Substitutions in a Minibinder Against a DUF4878 Domain-Containing Protein

The target is a bacterial DUF4878 domain-containing protein, and the sequence used here may be one domain of it.

Target sequence: MKKLLLTIVAFLFVACGGSNPEDIANKFFEGVFKGKVDNVVECFEYNQYTKEVVKGKVSMMVLTASEKAKQHGGFKSVKTKLINKTENTAKATTTLIFKDGTKIDENVSLYNKDGKWFIQM

The binder is a single chain of 78 residues.

Starting binder sequence: DNNEEWLEALKNFYKALKKLRRELEKKVKKGDPKAKRKLKEVRRALKAVKKLIKKIENSGVPASEFLKELEFLLFFIV

This is the structural model for those sequences.
């Protein structure tokens, strides 16, 4: 019982990967290609007026990503390499890897607010 | 390749943008200069989304042929 509870807490801390920009970029692209709309929405800063706009953009990203993956035999994985980072900003390149062996690089910009990293809209 | 799914997503996005436009219009009336710039962007997005919905509905062409038009909309995320 105690060991299982500790394991669950450890998984929750690992799943809370918003502490660095690479983890957010990975979460964003994996979420987009796996159709995890709510996970992708969490990568963006929003307020009560913009939340549904962000959800709408994410839904279209998921549909676009589905078409891209279909053209390449399916989505496989992502790898993110940090280009540069300051205390409050970051730029990264995420390599999208598809099952047909195609690799596509996507540049992403991120910013930090109150210790949390977000995708730049 | 489900155009019905694309149309639903685009129409929901259009509705969300209309709500945001109304709130930004209120803020512009109160003199918020940031809201004025965002309102211009939202109006541009509304025109683009409406045009894309019409193209998909009228043409019967798969949504994958409209990826360039969608790139404009996604530009505001990246």

The site lies mostly on target helices. Val53, Met60, Met61 and Leu63 give it a greasy character, Gly56 and Lys57 sit among them, and Tyr49 and Thr50 lie at one end. Glu52 and Glu67 add negative charge. The binder faces this surface with its helix 1 and with helix 3 and the tail after it. In the starting model, binder Phe13 sits against target Val53, Gly56, Lys57 and Met60, while binder Leu20 covers Tyr49, Thr50 and Val53.

Structures and binding changes alike are computed here; nothing was measured in a laboratory. In each trial, one or more substitutions are made in the parent, meaning the best design so far. Try to answer each question before reading on.

1. What happens when Glu5 to Pro and Glu23 to Arg, both in helix 1, are made together? Prediction: the pair is neutral, and the parent stays. Glu5 rests on target Leu63, and Pro5 keeps only a slight contact there. Glu23 lies against target Tyr49; Arg23 stays there and adds a hydrogen bond. Elsewhere, binder Glu71 gains a salt bridge with target Lys68. Perhaps the gains offset the thinner contact at Leu63, but the pair cannot be separated.

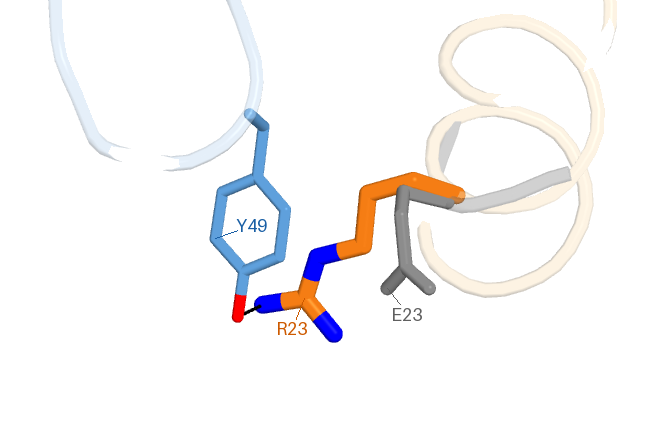
Glu23 to Arg beside target Tyr49, with the old side chain in gray, the new one in orange and the target's residue in blue. In every panel, a dashed line is a polar contact in that particular model; a bond that most other predictions lack is treated as absent in the text.

2. What do Phe13 to Asp and Leu20 to Val do, both in helix 1? Prediction: computed binding goes down sharply, so the parent is kept. Phe13 touches target Val53, Gly56, Lys57 and Met60, and Leu20 covers Tyr49, Thr50 and Val53. With both changed, the model no longer places the binder reliably, so no new contacts can be read. A likely reason is that Asp13 puts a small, charged group where a large aromatic one met nonpolar residues, though Val20 may contribute.

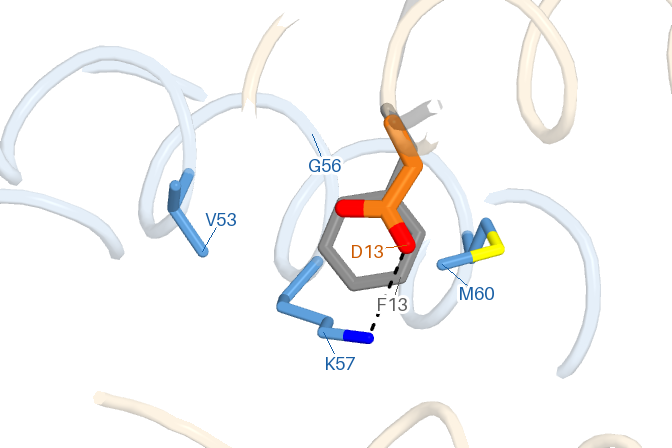
Phe13 to Asp, with target Val53, Gly56, Lys57 and Met60.

3. How does the parent respond to Glu23 to Asn in helix 1 and Phe76 to Trp in the tail? Prediction: the two together are neutral, and neither is carried forward. Asn23 stays against target Tyr49, as Glu23 does. Position 76 has no steady target contact with either aromatic residue. Binder Lys19 gains a salt bridge with target Glu52, yet the modelled interaction is no stronger overall. The little-changed contacts at the two edited positions fit that result.

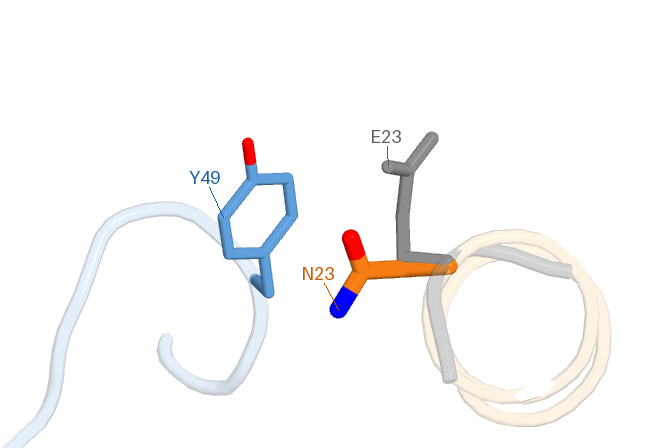
Glu23 to Asn beside target Tyr49.

4. What if Glu23 becomes His and Lys27 becomes Arg in helix 1, while Leu74 becomes His in helix 3? Prediction: the modelled interaction gets stronger, and this triple substitution becomes the new parent. His23 keeps the contact with target Tyr49. Lys27 grazes Tyr49, and Arg27 has no steady contact. Leu74 lies on target Met60 and Met61; His74 gives up that packing, while its backbone forms a hydrogen bond to Lys57. These contacts do not clearly explain the gain, and no single substitution can be credited.

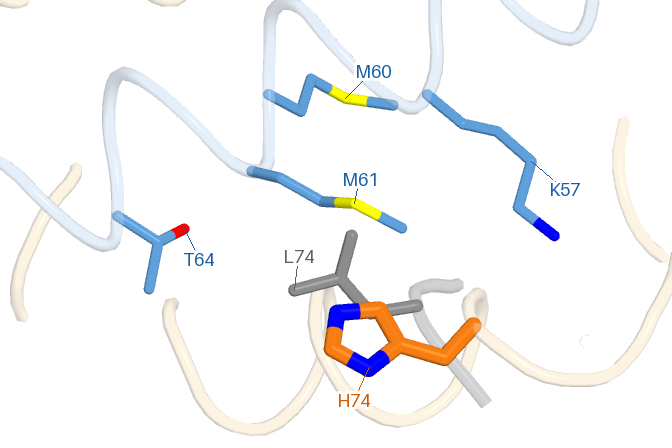
Leu74 to His, with target Lys57, Met60, Met61 and Thr64.

5. What follows from Leu17 to Trp and His23 to Ile, both in helix 1? Prediction: the pair is strongly deleterious, and the parent is unchanged. Leu17 sits against target Val53, and His23 against target Tyr49. After the changes the binder has no dependable modelled position, so the new side chains cannot be assigned contacts. Trp is much bulkier than Leu and may not fit beside Val53, but Ile23 changes at the same time and could share the blame.

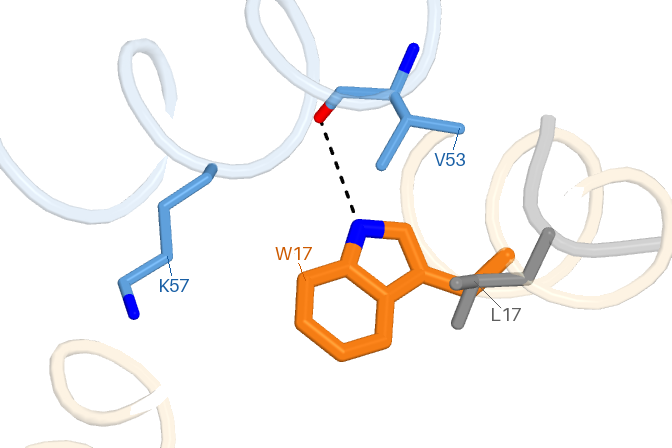
Leu17 to Trp, with target Val53 and Lys57.

6. What is the effect of Asp1 to Glu at the start of the chain and Leu20 to Lys in helix 1? Prediction: computed binding falls by a large margin, and the parent remains. Residue 1 keeps its negative charge near target Glu67, an unfavorable pairing both before and after. Leu20 covers Tyr49, Thr50 and Val53, whereas Lys20 touches only Val53. A charged side chain is probably a poor replacement for a nonpolar one here, which makes Lys20 the likelier cause, though the trial does not isolate it.

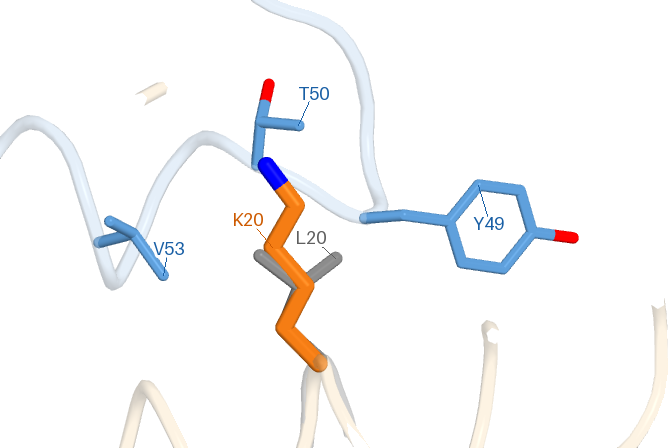
Leu20 to Lys, with target Tyr49, Thr50 and Val53.

7. Do Leu67 to Met in helix 3 and Ile77 to Asn in the tail change the result? Prediction: they are neutral together, and the parent stays. Leu67 contacts target Thr64, while Met67 reaches Met60 instead. Ile77 lies against Val53, but Asn77 only grazes Met121. Binder Phe76 gains a contact with Lys57, and Asp1 is no longer close to the like-charged Glu67. The interface seems to trade contacts with little net effect.

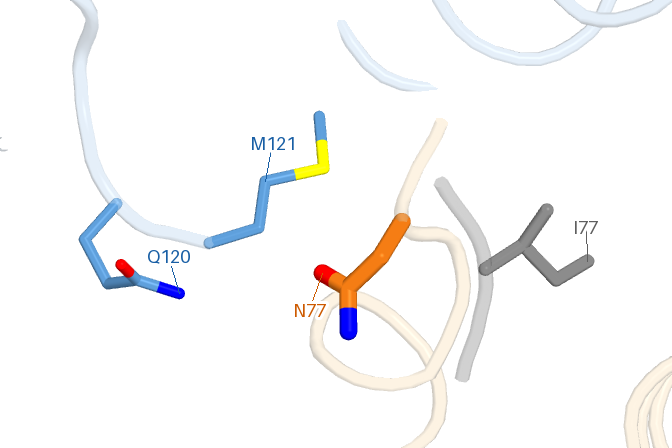
Ile77 to Asn, with target Gln120 and Met121 and the old binder laid onto the new pose.

8. What do Leu20 to Tyr in helix 1 and His74 to Ile in helix 3 do? Prediction: the combination is beneficial, and it becomes the new parent. Tyr20 touches the same Tyr49, Thr50 and Val53 as Leu20 does. Ile74 keeps the backbone hydrogen bond to Lys57 and adds packing on Lys57, Met60 and Met61. The nonpolar Ile plausibly suits the two methionines better than His, but Tyr20 may also help, and the two are not tested apart.

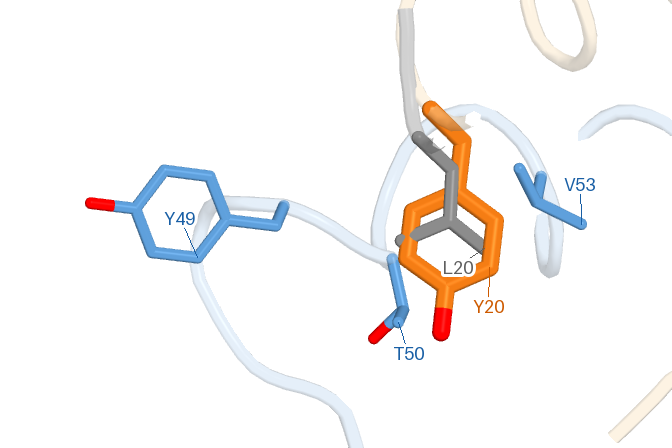
Leu20 to Tyr, with target Tyr49, Thr50 and Val53.

9. Can helix 1 take Ala9 to Trp together with Phe13 to Arg? Prediction: the modelled interaction gets far weaker, so the parent is retained. Ala9 makes only slight contact with target Met60 and Leu63, and Phe13 rests on Gly56, Lys57 and Met60. The changed binder is not placed with confidence, leaving no reliable new contacts. Arg13 would bring a positive charge toward Lys57, which is also positive; that may hurt, as may the much larger side chain at position 9.

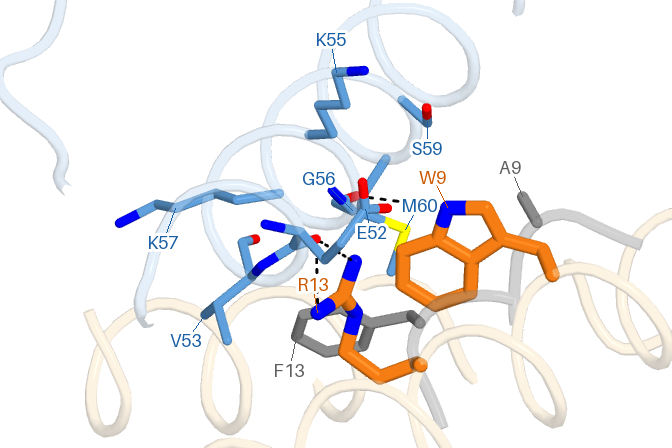
Ala9 to Trp and Phe13 to Arg, with target Glu52, Val53, Lys55, Gly56, Lys57, Ser59 and Met60.

10. What happens with Glu41 to Arg in helix 2 and Leu67 to Met in helix 3? Prediction: computed binding is essentially unchanged, and the parent carries on. Position 41 has no steady target contact before or after, despite its reversed charge. Met67 stays against target Thr64, as Leu67 does. Both Leu and Met are nonpolar, which may be why the exchange matters so little.

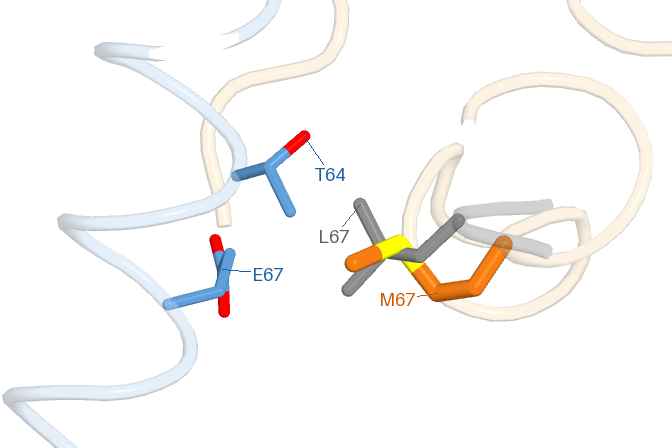
Leu67 to Met, with target Thr64 and Glu67.

11. How does helix 1 fare with Tyr20 to Asn and His23 to Phe? Prediction: the two are deleterious together, and the parent is kept. Tyr20 covers Tyr49, Thr50 and Val53, but Asn20 retains only Val53. Phe23 still lies against Tyr49, as His23 does. Binder Val78 gains a backbone hydrogen bond to Lys57, without rescuing the prediction. The smaller, polar Asn probably covers too little of the site, though Phe23 cannot be cleared.

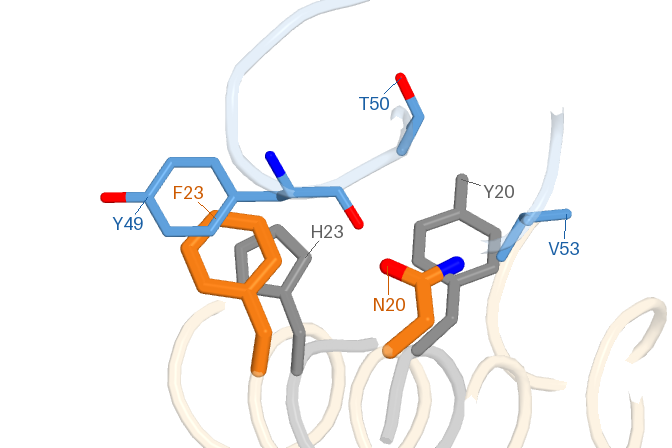
Tyr20 to Asn and His23 to Phe, with target Tyr49, Thr50 and Val53.

12. What if Asn2 becomes Gln, Lys19 becomes Phe and His23 becomes Leu, all in helix 1? Prediction: the modelled interaction weakens greatly, and the parent stands. Residue 2 shifts its slight contact from target Glu67 to Lys70. Lys19 forms a salt bridge with Glu52, which Phe19 replaces with a contact on Tyr49. Leu23 remains on Tyr49. Losing the pairing of opposite charges may contribute, but three substitutions are mixed here.

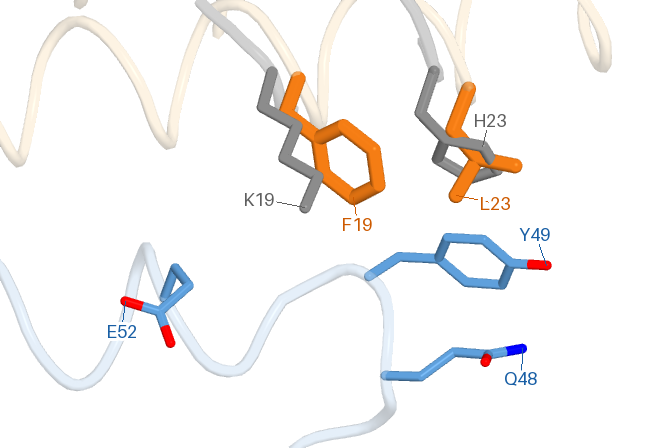
Lys19 to Phe and His23 to Leu, with target Gln48, Tyr49 and Glu52.

13. What is the result of Trp6 to Leu and Tyr20 to Ser, both in helix 1? Prediction: the pair is strongly deleterious, leaving the parent as it is. Trp6 contacts Met60, Leu63 and Thr64, while Leu6 makes only slight contact with Leu63. Tyr20 covers Tyr49, Thr50 and Val53, while Ser20 makes only slight contact with Val53. Both changes replace a large aromatic side chain with a smaller one, and the lost coverage probably matters. Their separate shares are unknown.

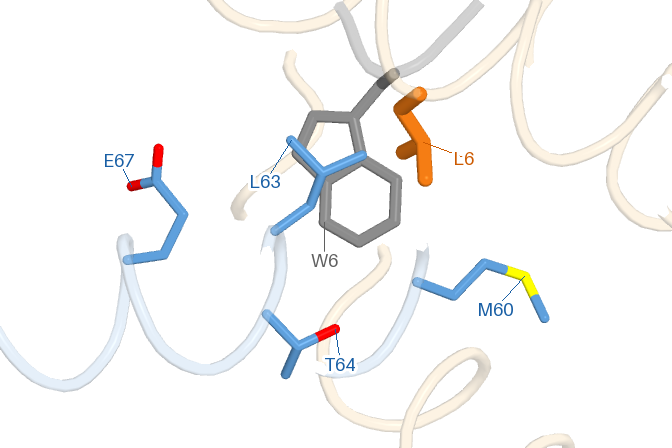
Trp6 to Leu, with target Met60, Leu63, Thr64 and Glu67.

14. What do Phe13 to Asn and Lys19 to Arg do in helix 1? Prediction: computed binding drops sharply, and the parent remains in place. Asn13 keeps Gly56 and Met60 but loses Lys57. Arg19 has the same charge as Lys19, yet the salt bridge with Glu52 disappears. Binder Val78 gains contacts with Thr50 and Val53, which evidently do not compensate. Asn is smaller and more polar than Phe, a plausible source of loss, but position 19 changes too.

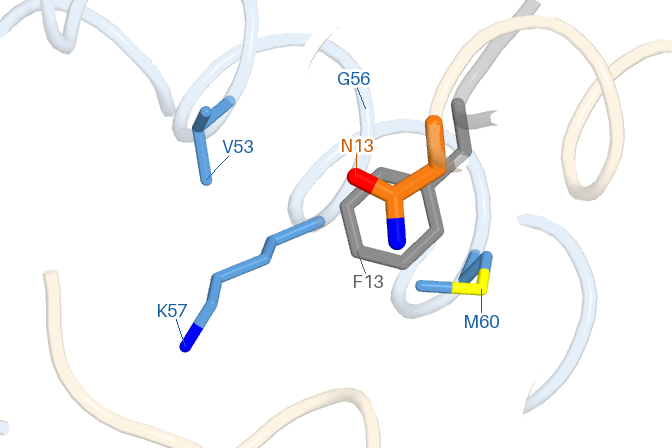
Phe13 to Asn, with target Val53, Gly56, Lys57 and Met60.

15. How do Ala9 to Glu and His23 to Asn, again in helix 1, affect the parent? Prediction: the modelled interaction gets weaker, and neither substitution is kept. Ala9 lightly touches Met60 and Leu63; Glu9 sits more fully against Ser59 and Leu63. Asn23 holds the contact with Tyr49. More contact therefore does not bring a better prediction. A negative charge beside nonpolar Leu63 may be a poor match, though Asn23 could also play a part.

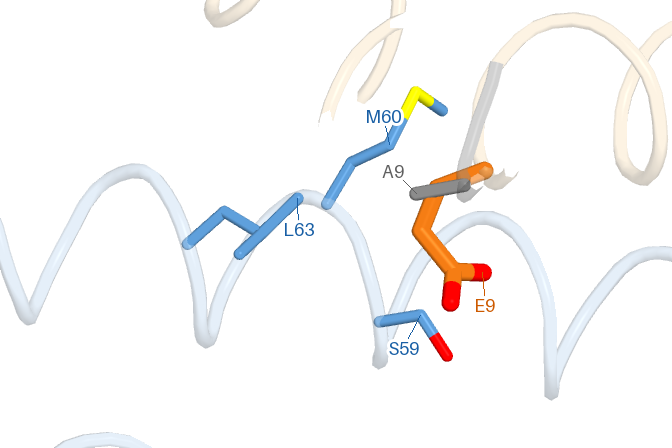
Ala9 to Glu, with target Ser59, Met60 and Leu63.

16. Is Phe13 to Ile in helix 1, paired with Ile77 to Leu in the tail, a fair exchange? Prediction: it is deleterious, so the parent continues. Ile13 touches the same Gly56, Lys57 and Met60 as Phe13. At position 77, packing on Lys57 gives way to a backbone hydrogen bond to that residue. These contacts do not explain the weaker result, and the two substitutions cannot be separated.

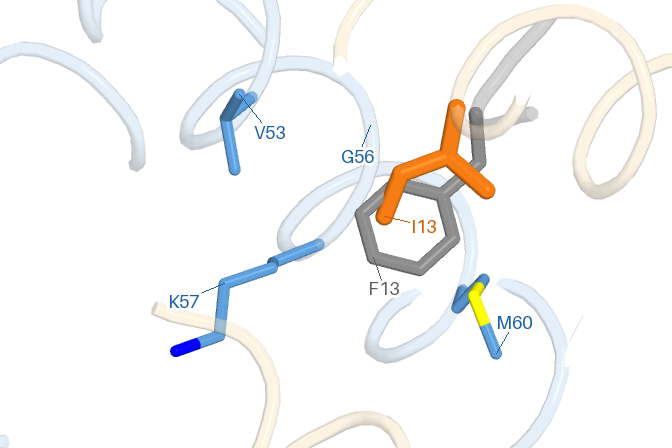
Phe13 to Ile, with target Val53, Gly56, Lys57 and Met60.

17. What happens when helix 3 takes Leu70 to Trp and Ile74 to Leu? Prediction: the pair is neutral, and the parent is not replaced. Leu70 only brushes Met60, while Trp70 lies against Met60 and Leu63. Leu74 keeps Met60, Met61 and the backbone hydrogen bond to Lys57, but loses the packing on Lys57. Binder Val78 gains Thr50, and Trp6 loses Thr64. The larger Trp adds contact, perhaps offset by the losses elsewhere.

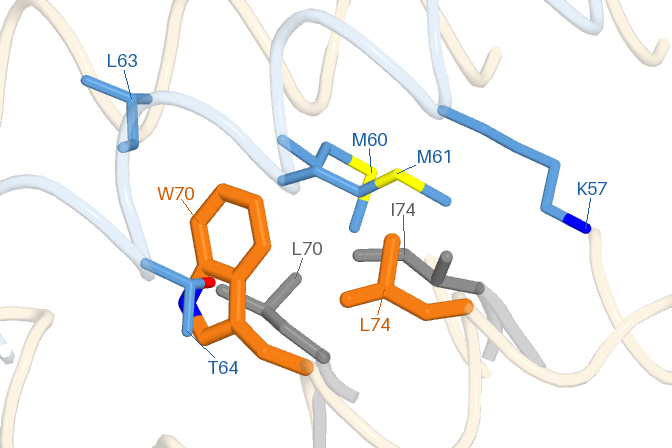
Leu70 to Trp and Ile74 to Leu, with target Lys57, Met60, Met61, Leu63 and Thr64.

18. What do Trp6 to Gln and Phe13 to Ser do to helix 1? Prediction: computed binding goes down, and the parent holds. Trp6 loses Met60 and Thr64 on becoming Gln6, keeping Leu63. Phe13 packs on Gly56, Lys57 and Met60, but Ser13 only skims Gly56 and Met60. Binder Leu70 gains Met60 and Val78 gains Val53. Two aromatic residues give way to smaller polar ones, which plausibly suits this greasy surface less well; the share of each is unresolved.

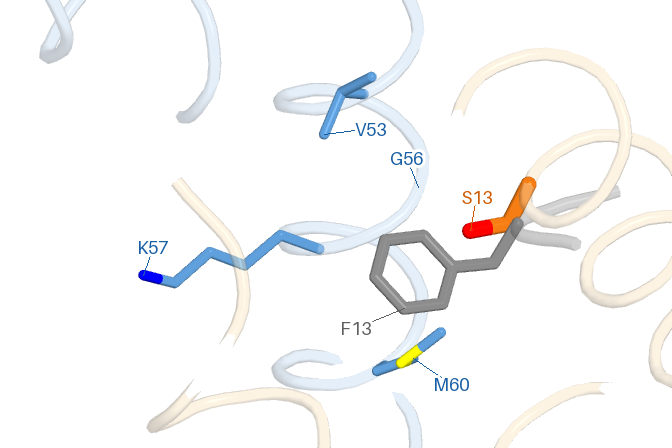
Phe13 to Ser, with target Val53, Gly56, Lys57 and Met60.

19. What is the outcome of Glu5 to Leu in helix 1 and Ile77 to Pro in the tail? Prediction: the two are beneficial together, and they are carried into a new parent. Leu5 stays on target Leu63, where a nonpolar side chain is plausibly a better match than a charged one. Ile77 packs on Lys57, but Pro77 has no steady contact. Trp6 gains a hydrogen bond to Glu67 and loses Thr64; Leu73 gains a backbone hydrogen bond to Lys57, and Val78 gains Thr50. The credit cannot be divided.

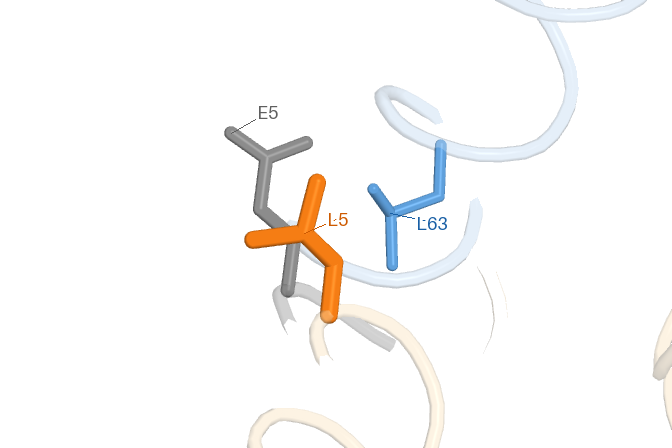
Glu5 to Leu beside target Leu63.

The parent left by that last trial is the best design overall, and its predicted binding is far better than that of the starting design. It differs from the start by Glu5 to Leu, Leu20 to Tyr, Glu23 to His, Lys27 to Arg, Leu74 to Ile and Ile77 to Pro.

Final binder sequence: DNNELWLEALKNFYKALKKYRRHLEKRVKKGDPKAKRKLKEVRRALKAVKKLIKKIENSGVPASEFLKELEFLIFFPV

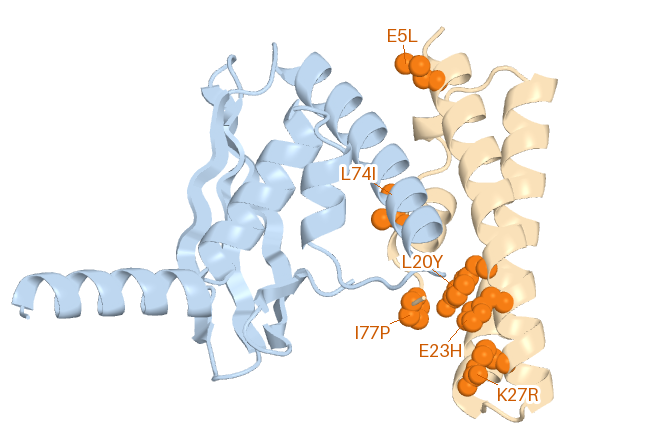
The whole final complex, with the target pale blue, the binder pale orange and the side chains that differ from the start shown as orange spheres.

What does this target want from a binder? The predictions favor a largely nonpolar helix 1 with aromatic residues at key points. Phe13 sits against Val53, Gly56, Lys57 and Met60, and every trial that replaces it, with Asp, Arg, Asn, Ile or Ser, does worse. Each has a partner substitution, so the case for Phe is strong but not isolated. Trp6 looks similar: both trials that replace it lose, again in company. At position 20, opposite Tyr49, Thr50 and Val53, Tyr appears in a gain, while Val, Lys, Asn and Ser appear in losses.

Smaller contacts also matter. Leu5 is a sensible nonpolar partner for target Leu63, and Leu17 beside Val53 is best left alone on present evidence. Lys19 can pair with Glu52, and both trials that remove it do worse. At position 23, contact with Tyr49 alone does not predict success: His belongs to a gain, but Ile, Phe and Leu each appear in a loss, and Asn gives mixed results.

In helix 3, position 74 favors a nonpolar residue over Met60 and Met61, with Ile or Leu about equally acceptable, while backbone hydrogen bonds from this region reach Lys57. Position 67 tolerates Leu or Met. The tail at position 77 is harder to read, since Pro joins a gain without touching the target.

The predictions advise against placing charged or small polar side chains at positions 13 and 20, against a bulky Trp at 9 or 17, and against counting contacts as proof of improvement. Whether any of these designs truly binds remains unknown.